Editing a nanobody against a bacterial cupin domain

The target was a bacterial cupin type-2 domain-containing protein.

Target sequence: MKTATEVVKLDHVISDLLPSCQTGSVEVQRDIPHHEHEPHTHPCDELLHVIRGSITFYIDGEPFTCFKGDRLSLKRNTPHSSKAGPNGCTYVIAVLKS

Starting nanobody, numbered sequentially along the chain: QVQLVESGGGLVQAGGSLRLSCAASGRTFIIRGSGWFRQAPGKEREIVGAIRSSDGGTYYADSVRGRVTISRDYAQNTVYLQMNSLKPEDTAVYYCAAGRRRPEDPYLPEEEVDYWGQGTQVTVSS

Predicted complex (target, then binder):
């Protein structure tokens, strides 16, 4: 029996996160298992989409654990840190500029 | 921490169309399911439809199936409800709803809603 696999193309993710009328950039980030990012802020709003693995963001003392397909909305100037899960994480970061 | 604000409600003639919007705002959030509920006077609130964030899968209640479409704009954190072929029985206050739990199907049980909007009135005249 043949099973069809639904594939989400990257340009669909980019179009959802950064439509043509929005100036910004898109970055792909890969964190190895348990990789940590120190607390920091960004001057722009960001939308994050997890492609593979998992990552936990720590924001205002609260954990936000994201798995494949999850999208995190992060308002500018929000202090946060992160830790990749046991299988690492690949995620897309859309930076929304003026 | 997340505010949902509906807009687009109003008075429309039977057979007409109306598009509702629900904008989400907050410092940070993950929404894994979104949807629309409605409550007519004297009736219990009922689901109209829902969309799952991970894959865009949709659910529609039988009473509206074929007449409504849920869509989204992630850059604006907005979910839309397009309603066509409106009937007087569609008259209700429509509520935007969002949940943080990952649903196994695109259905959004009322008990799993973490955030509600204040509601927008839709009135369909005959």
């Amino acid at each position: 029996m043949k099973t069809a696999t639904e594939v989400v193309k990257l340009d669909h993710v980019i179009s959802d996160l950064l439509p043509s009328c929005q100036t910004g950039s898109v970055e792909v980030q890969r964190d190895i298992p348990h990789h940590e990012h120190e607390p920091h802020t960004h001057p722009c709003d960001e939308l994050l989409h997890v492609i593979r693995g998992s990552i936990t963001f720590y924001i205002d003392g609260e954990p936000f654990t994201c798995f494949k397909g999850d999208r995190l909305s992060l308002k500018r100037n929000t202090p946060h840190s992160s830790k990749a899960g046991p299988n690492g994480c690949t995620y897309v970061i859309a930076v929304l500029k003026s | 921490q997340v505010q949902l604000v509906e807009s687009g409600g109003g008075l429309v003639q039977a057979g007409g169309s109306l598009r509702l919007s629900c904008a989400a705002s907050g410092r940070t959030f993950i929404i894994r399911g979104s949807g629309w509920f409605r409550q007519a006077p004297g009736k219990e609130r009922e689901i109209v439809g829902a969309i799952r964030s991970s894959d865009g899968g949709t659910y529609y209640a039988d009473s509206v199936r074929g007449r409504v479409t849920i869509s989204r704009d992630y850059a604006q954190n907005t979910v839309y409800l397009q309603m066509n072929s409106l009937k007087p029985e569609d008259t209700a206050v429509y509520y935007c709803a969002a949940g943080r739990r990952r649903p196994e199907d695109p259905y959004l049980p009322e008990e799993e809603v973490d955030y509600w909007g204040q509601g927008t009135q839709v009135t369909v005249s005959s």

All structures and binding outcomes here were computed, and none was measured.

The first candidate carried S53G in the binder's CDR2, which made it far stickier toward the target in the prediction. S53 had no consistent contact, and the glycine only grazed target R71. Elsewhere, binder I31 gained packing and a backbone-to-backbone hydrogen bond with target R71, and binder Y74 also hydrogen-bonded to that arginine, while binder I30 and R32 gave up some contacts. Glycine permits unusual backbone angles, so it may have helped indirectly by letting the loops settle differently. This candidate became the baseline.

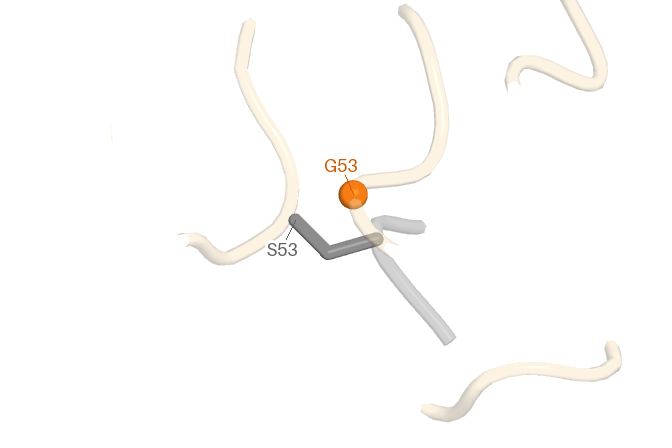
Close-up of S53G, with the old side chain gray and the new one orange; target residues are blue in close-ups, though none is near enough to appear here. Dashes in these pictures mark polar contacts in a single prediction; the discussion ignores those that don't recur across predictions.

The R27I variant, edited in CDR1, lost much of its predicted affinity. R27 had formed a salt bridge with target D60, rested against target T78 and shared a backbone hydrogen bond with target K75. The variant could not be placed reliably on the target, plausibly because isoleucine has neither the charge nor the reach of arginine.

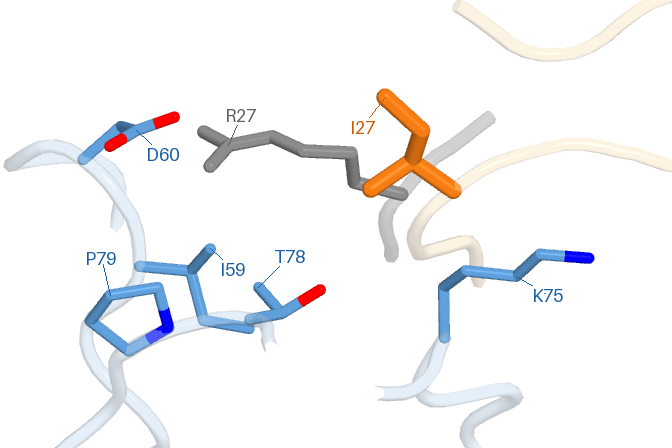
R27I, with target I59, D60, K75, T78 and P79.

For R27H/S54T, predicted affinity declined sharply, and no dependable binding arrangement emerged. Histidine, shorter and mostly neutral, was probably a poor partner for target D60. However, S54 had made a hydrogen bond involving the backbone with target R71, so either edit could have contributed.

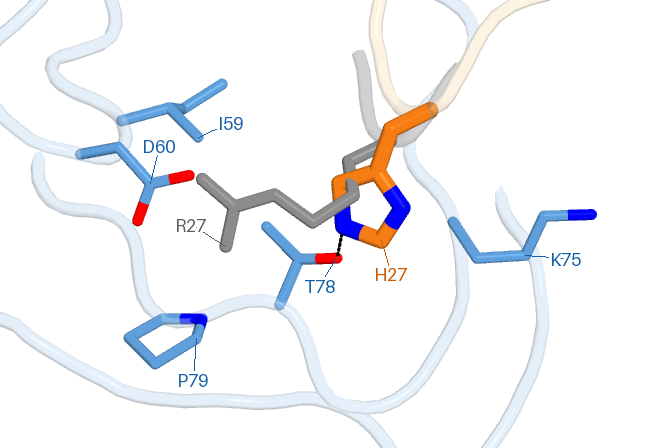
R27H, with target I59, D60, K75, T78 and P79.

Against the baseline, G26A/S54D was predicted to be the weaker binder. A26 brushed target K75 as the glycine had, while D54 kept the hydrogen bond to target R71 and added packing against target G69. These contacts did not explain the decline.

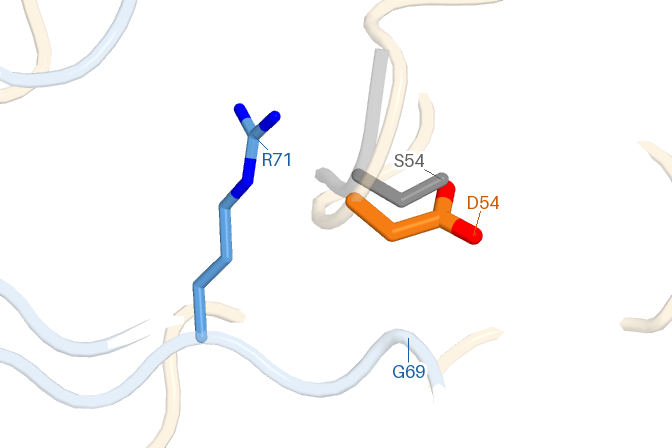
S54D, with target G69 and R71.

F29I/I30G in CDR1 was expected to weaken binding greatly. F29 had lain against target S73, their backbones hydrogen-bonded, and I30 had packed against target C66 and D70. The variant had no convincing placement. Removing an aromatic ring and the whole neighboring side chain may have left this stretch poorly supported, though the two effects could not be separated.

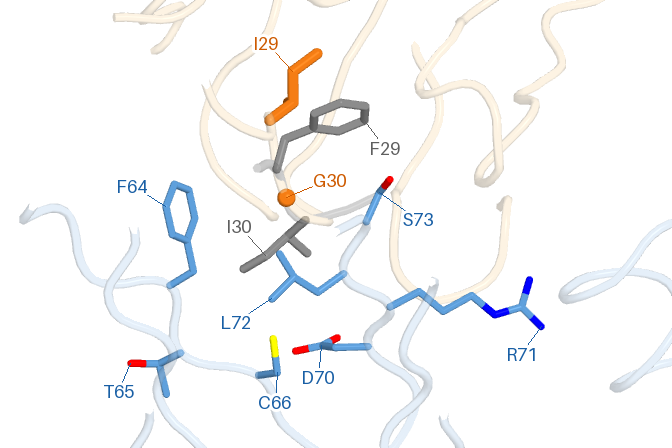
F29I/I30G, with target residues including C66, D70 and S73.

Given I30N alone, the binder was expected to fall far short of the baseline, and its position on the target became uncertain. Asparagine is near isoleucine in size but polar, which suggested that the spot beside target C66 needed a nonpolar side chain.

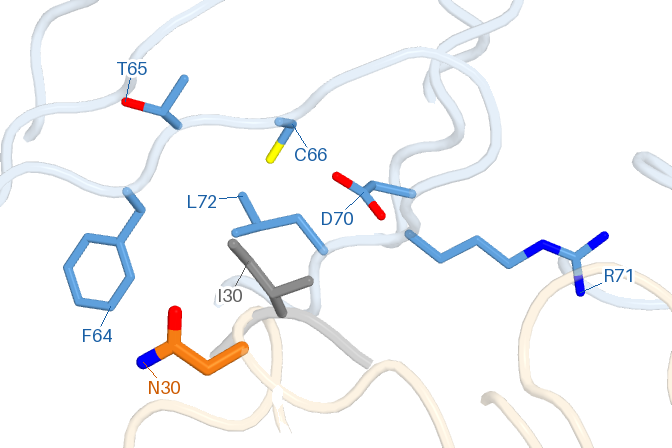
I30N laid onto the earlier design's pose, with target residues including F64, C66 and D70.

G53E/S54G rendered the binder far less sticky in the prediction. G53 had lightly touched target R71 and S54 had hydrogen-bonded to it. Although a glutamate might seem a natural partner for that arginine, no trustworthy complex emerged. Together, the edits may have disturbed the shape of CDR2.

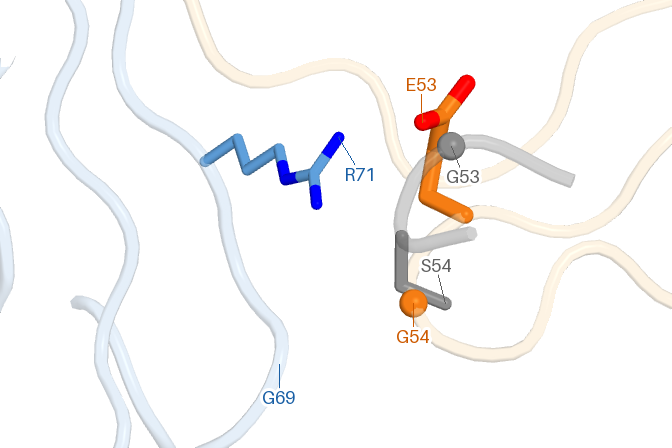
G53E/S54G, with target G69 and R71.

The G33T/D55N variant gained predicted affinity. Binder position 33, in CDR1, had no stable target contact before or after, and position 55, in CDR2, went from none to a faint touch on target R71. The contacts offered little explanation. Removing a negative charge in the vicinity of target D16 might have helped, as might stiffening CDR1, but neither edit was tested alone. Both joined S53G in the baseline.

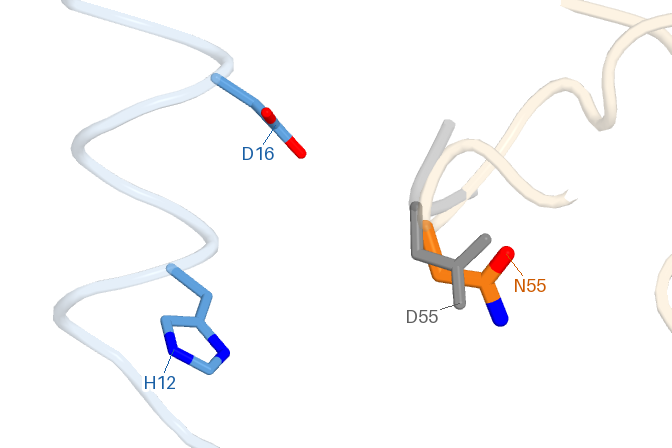
D55N, with target H12 and D16.

For T28L in CDR1, computed affinity improved. T28 had sat against a hydrophobic patch formed by target I59, F64, L72 and L74. Leucine kept those contacts and also reached target F57. Nearby, binder R27 gained packing against target I59, and binder I31 against target L72. A larger, wholly nonpolar side chain probably filled the patch better than threonine with its hydroxyl. T28L was carried into the baseline.

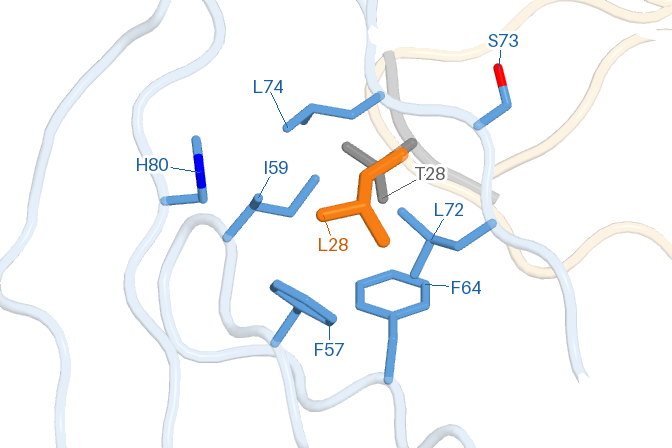
T28L, with target residues including F57, I59, F64, L72 and L74.

Compared with that baseline, G53P was predicted to be about as good a binder. Proline, like glycine, only skimmed target R71. Binder R101 gained a hydrogen bond to the backbone of target T65, while binder I31 lost its packing against target L72 and S73. Proline and glycine both suit turns, so loop shape may have mattered more here than flexibility. The baseline kept G53.

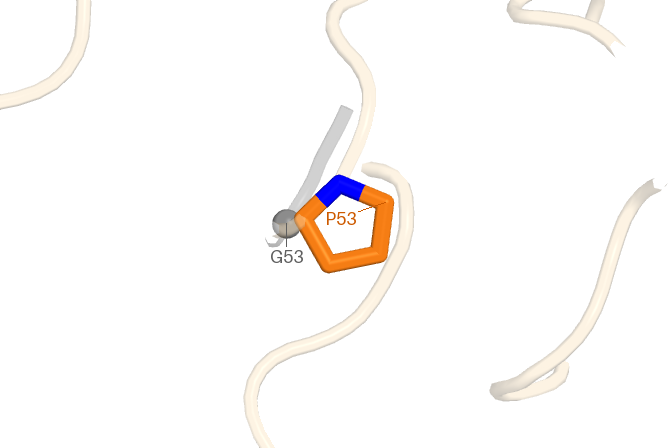
G53P, with no target residue near enough to be drawn.

L28D/R101N was expected to weaken binding severely, and it yielded no reliable complex. L28 had occupied the target's hydrophobic patch, whereas R101, in CDR3, had scarcely reached target F67. The cost of burying a charged aspartate among nonpolar side chains was a likely cause, although the paired edit left that unproven.

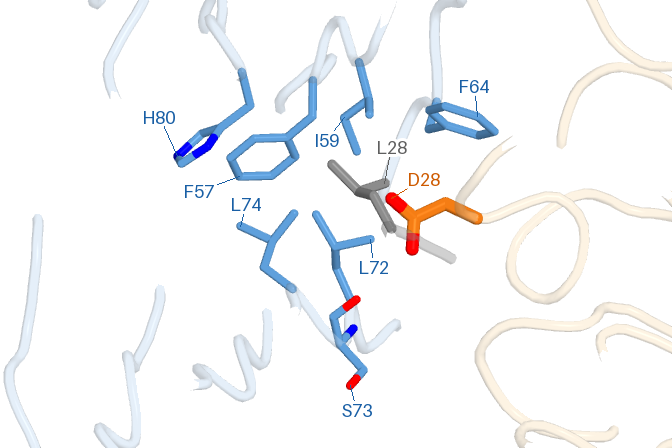
L28D, with target residues including F57, I59, F64, L72 and L74.

With G26D/S54N, the candidate was expected to fall well below the baseline. D26 still only grazed target K75, forming no salt bridge. N54 made a backbone hydrogen bond with target R71, where S54 in this baseline had only brushed target G69 and R71. Packing was lost between binder R27 and target I59, binder I31 and target S73, and binder A75 and target P19. The pair may therefore have unsettled the wider interface.

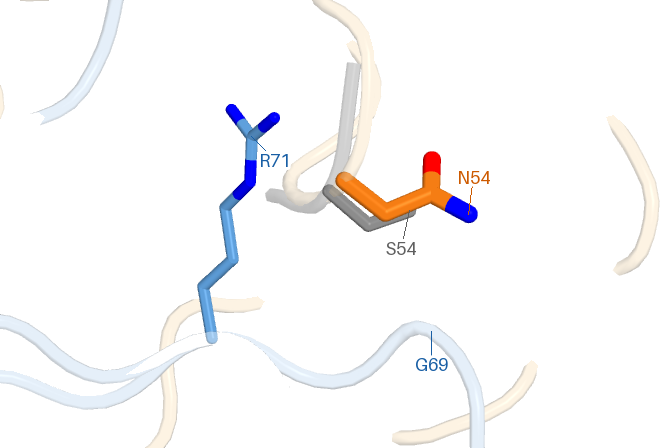
S54N, with target G69 and R71.

I30F left the modelled binder far less sticky toward the target. Isoleucine had fitted against target C66 and D70, but the phenylalanine variant could not be positioned with confidence. Being nonpolar was apparently not enough, and the ring may have been the wrong shape for the space.

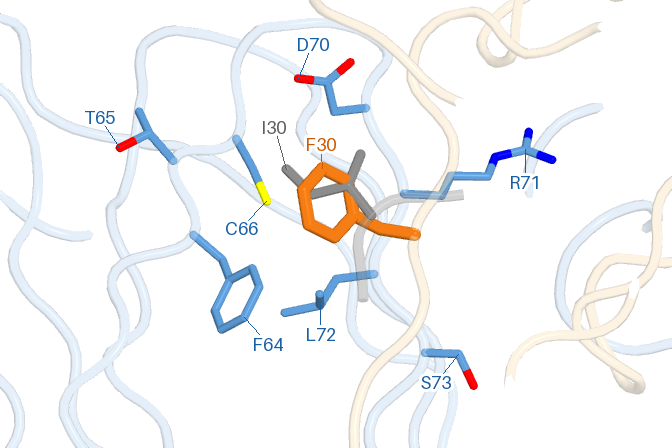
I30F, with target residues including F64, C66, D70 and L72.

The G53V variant lost predicted affinity. Valine packed against target R71, which glycine had hardly touched, and binder I30 and R32 picked up contacts. However, binder Y74 lost its hydrogen bond to that arginine, and binder I31 came away from target L72 and S73. The branched side chain may have shifted the loops at a cost greater than its new contact was worth.

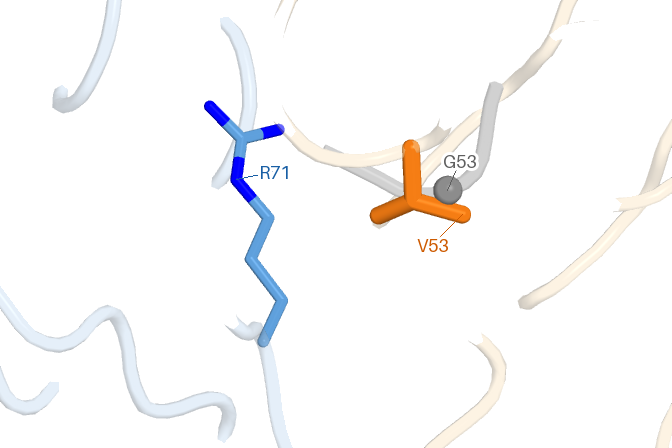
G53V, with target R71.

For R27S, predicted affinity fell steeply. Serine kept the backbone hydrogen bond with target K75 but lost the salt bridge to target D60 and the packing against target I59 and T78. Binder I31 also lost its backbone bond and packing with target R71, and binder I30 shifted from target D70 to L72. New bonds from binder R32 to target T65 and D70 evidently did not compensate.

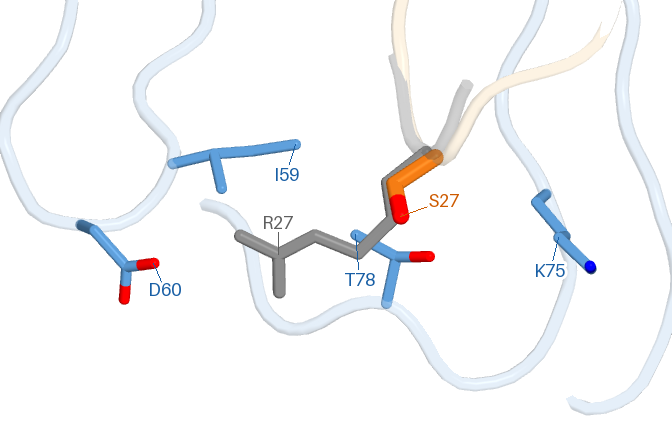
R27S, with target I59, D60, K75 and T78.

Set against the baseline, R27T was the weaker binder in the prediction. Threonine likewise kept only the backbone bond with target K75. The decline was smaller than with serine, perhaps because the rest of the interface held. Every replacement tried at this position pointed to the value of arginine's length and positive charge.

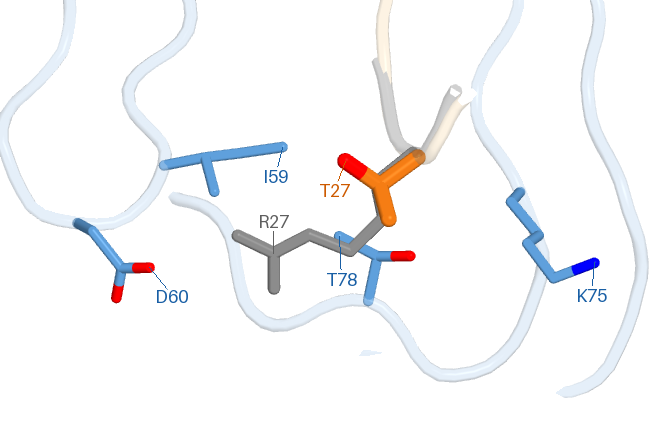
R27T, with target I59, D60, K75 and T78.

I30L was expected to weaken binding greatly. Leucine still lay against target C66 and D70, and binder R100 gained contact with target F64. Yet binder I31 lost its backbone bond with target R71 and its packing against target L72, and binder R27 parted from target I59. Leucine differs from isoleucine only in where it branches, so branching next to the backbone may have helped keep this stretch aligned with the target's strand.

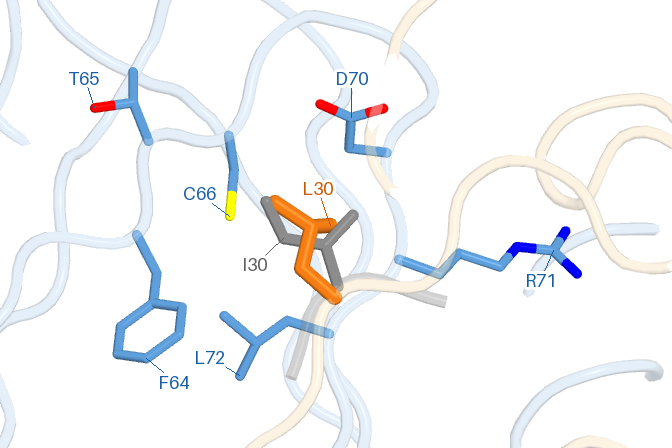
I30L, with target residues including C66, D70, R71 and L72.

Given L28F, the candidate was expected to roughly equal the baseline in binding. Phenylalanine touched target F57, I59, F64, L72 and L74, just as leucine had. Binder I30 gained contact with target L72, while binder R27 lost contact with target I59. The patch seemed to accept a larger hydrophobic residue without rewarding it, and the baseline kept L28.

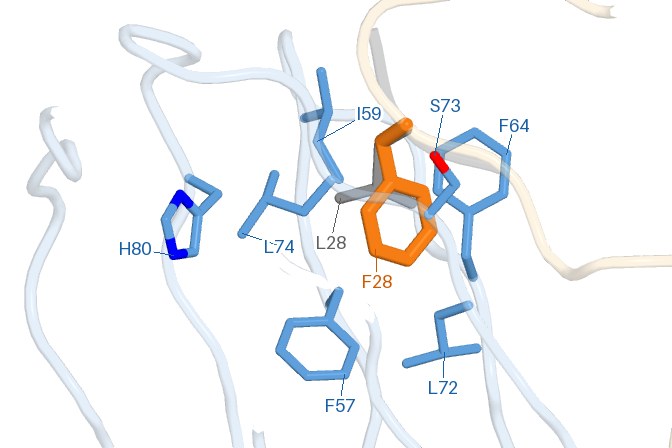
L28F, with target residues including F57, I59, F64, L72 and L74.

The best design overall carried T28L/G33T/S53G/D55N. It was predicted to bind far better than the starting nanobody, and its interface was modelled with confidence.

Final sequence: QVQLVESGGGLVQAGGSLRLSCAASGRLFIIRTSGWFRQAPGKEREIVGAIRGSNGGTYYADSVRGRVTISRDYAQNTVYLQMNSLKPEDTAVYYCAAGRRRPEDPYLPEEEVDYWGQGTQVTVSS

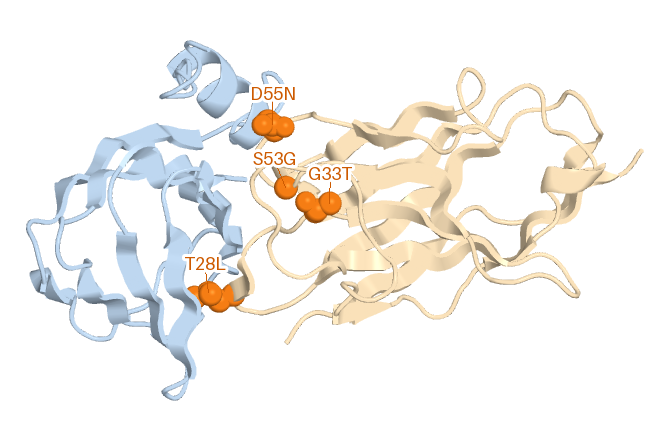
The whole final complex, with the target pale blue, the binder pale orange and the side chains that differ from the start as orange spheres.

The predictions favored a binder that laid CDR1 along a target strand, with backbone hydrogen bonds from binder R27, F29 and I31 to target K75, S73 and R71, respectively. Within that loop, they favored arginine at 27 to reach target D60, leucine or phenylalanine at 28 to fill the hydrophobic patch, and specifically isoleucine at 30 beside target C66 and D70. The binder's framework added support, with Q1 meeting target E62, Y74 meeting target D16 and R71, A75 meeting target P19, and N77 meeting target S73.

At the edge of the interface, the predictions favored glycine or proline at binder position 53, and T33 with N55 as a pair. They argued against shortening or neutralizing R27, replacing I30 even with leucine, and placing serine or valine at 53. A charge at 28 and edits at 26, 29 or 54 also looked best avoided, although these were tested only alongside other edits.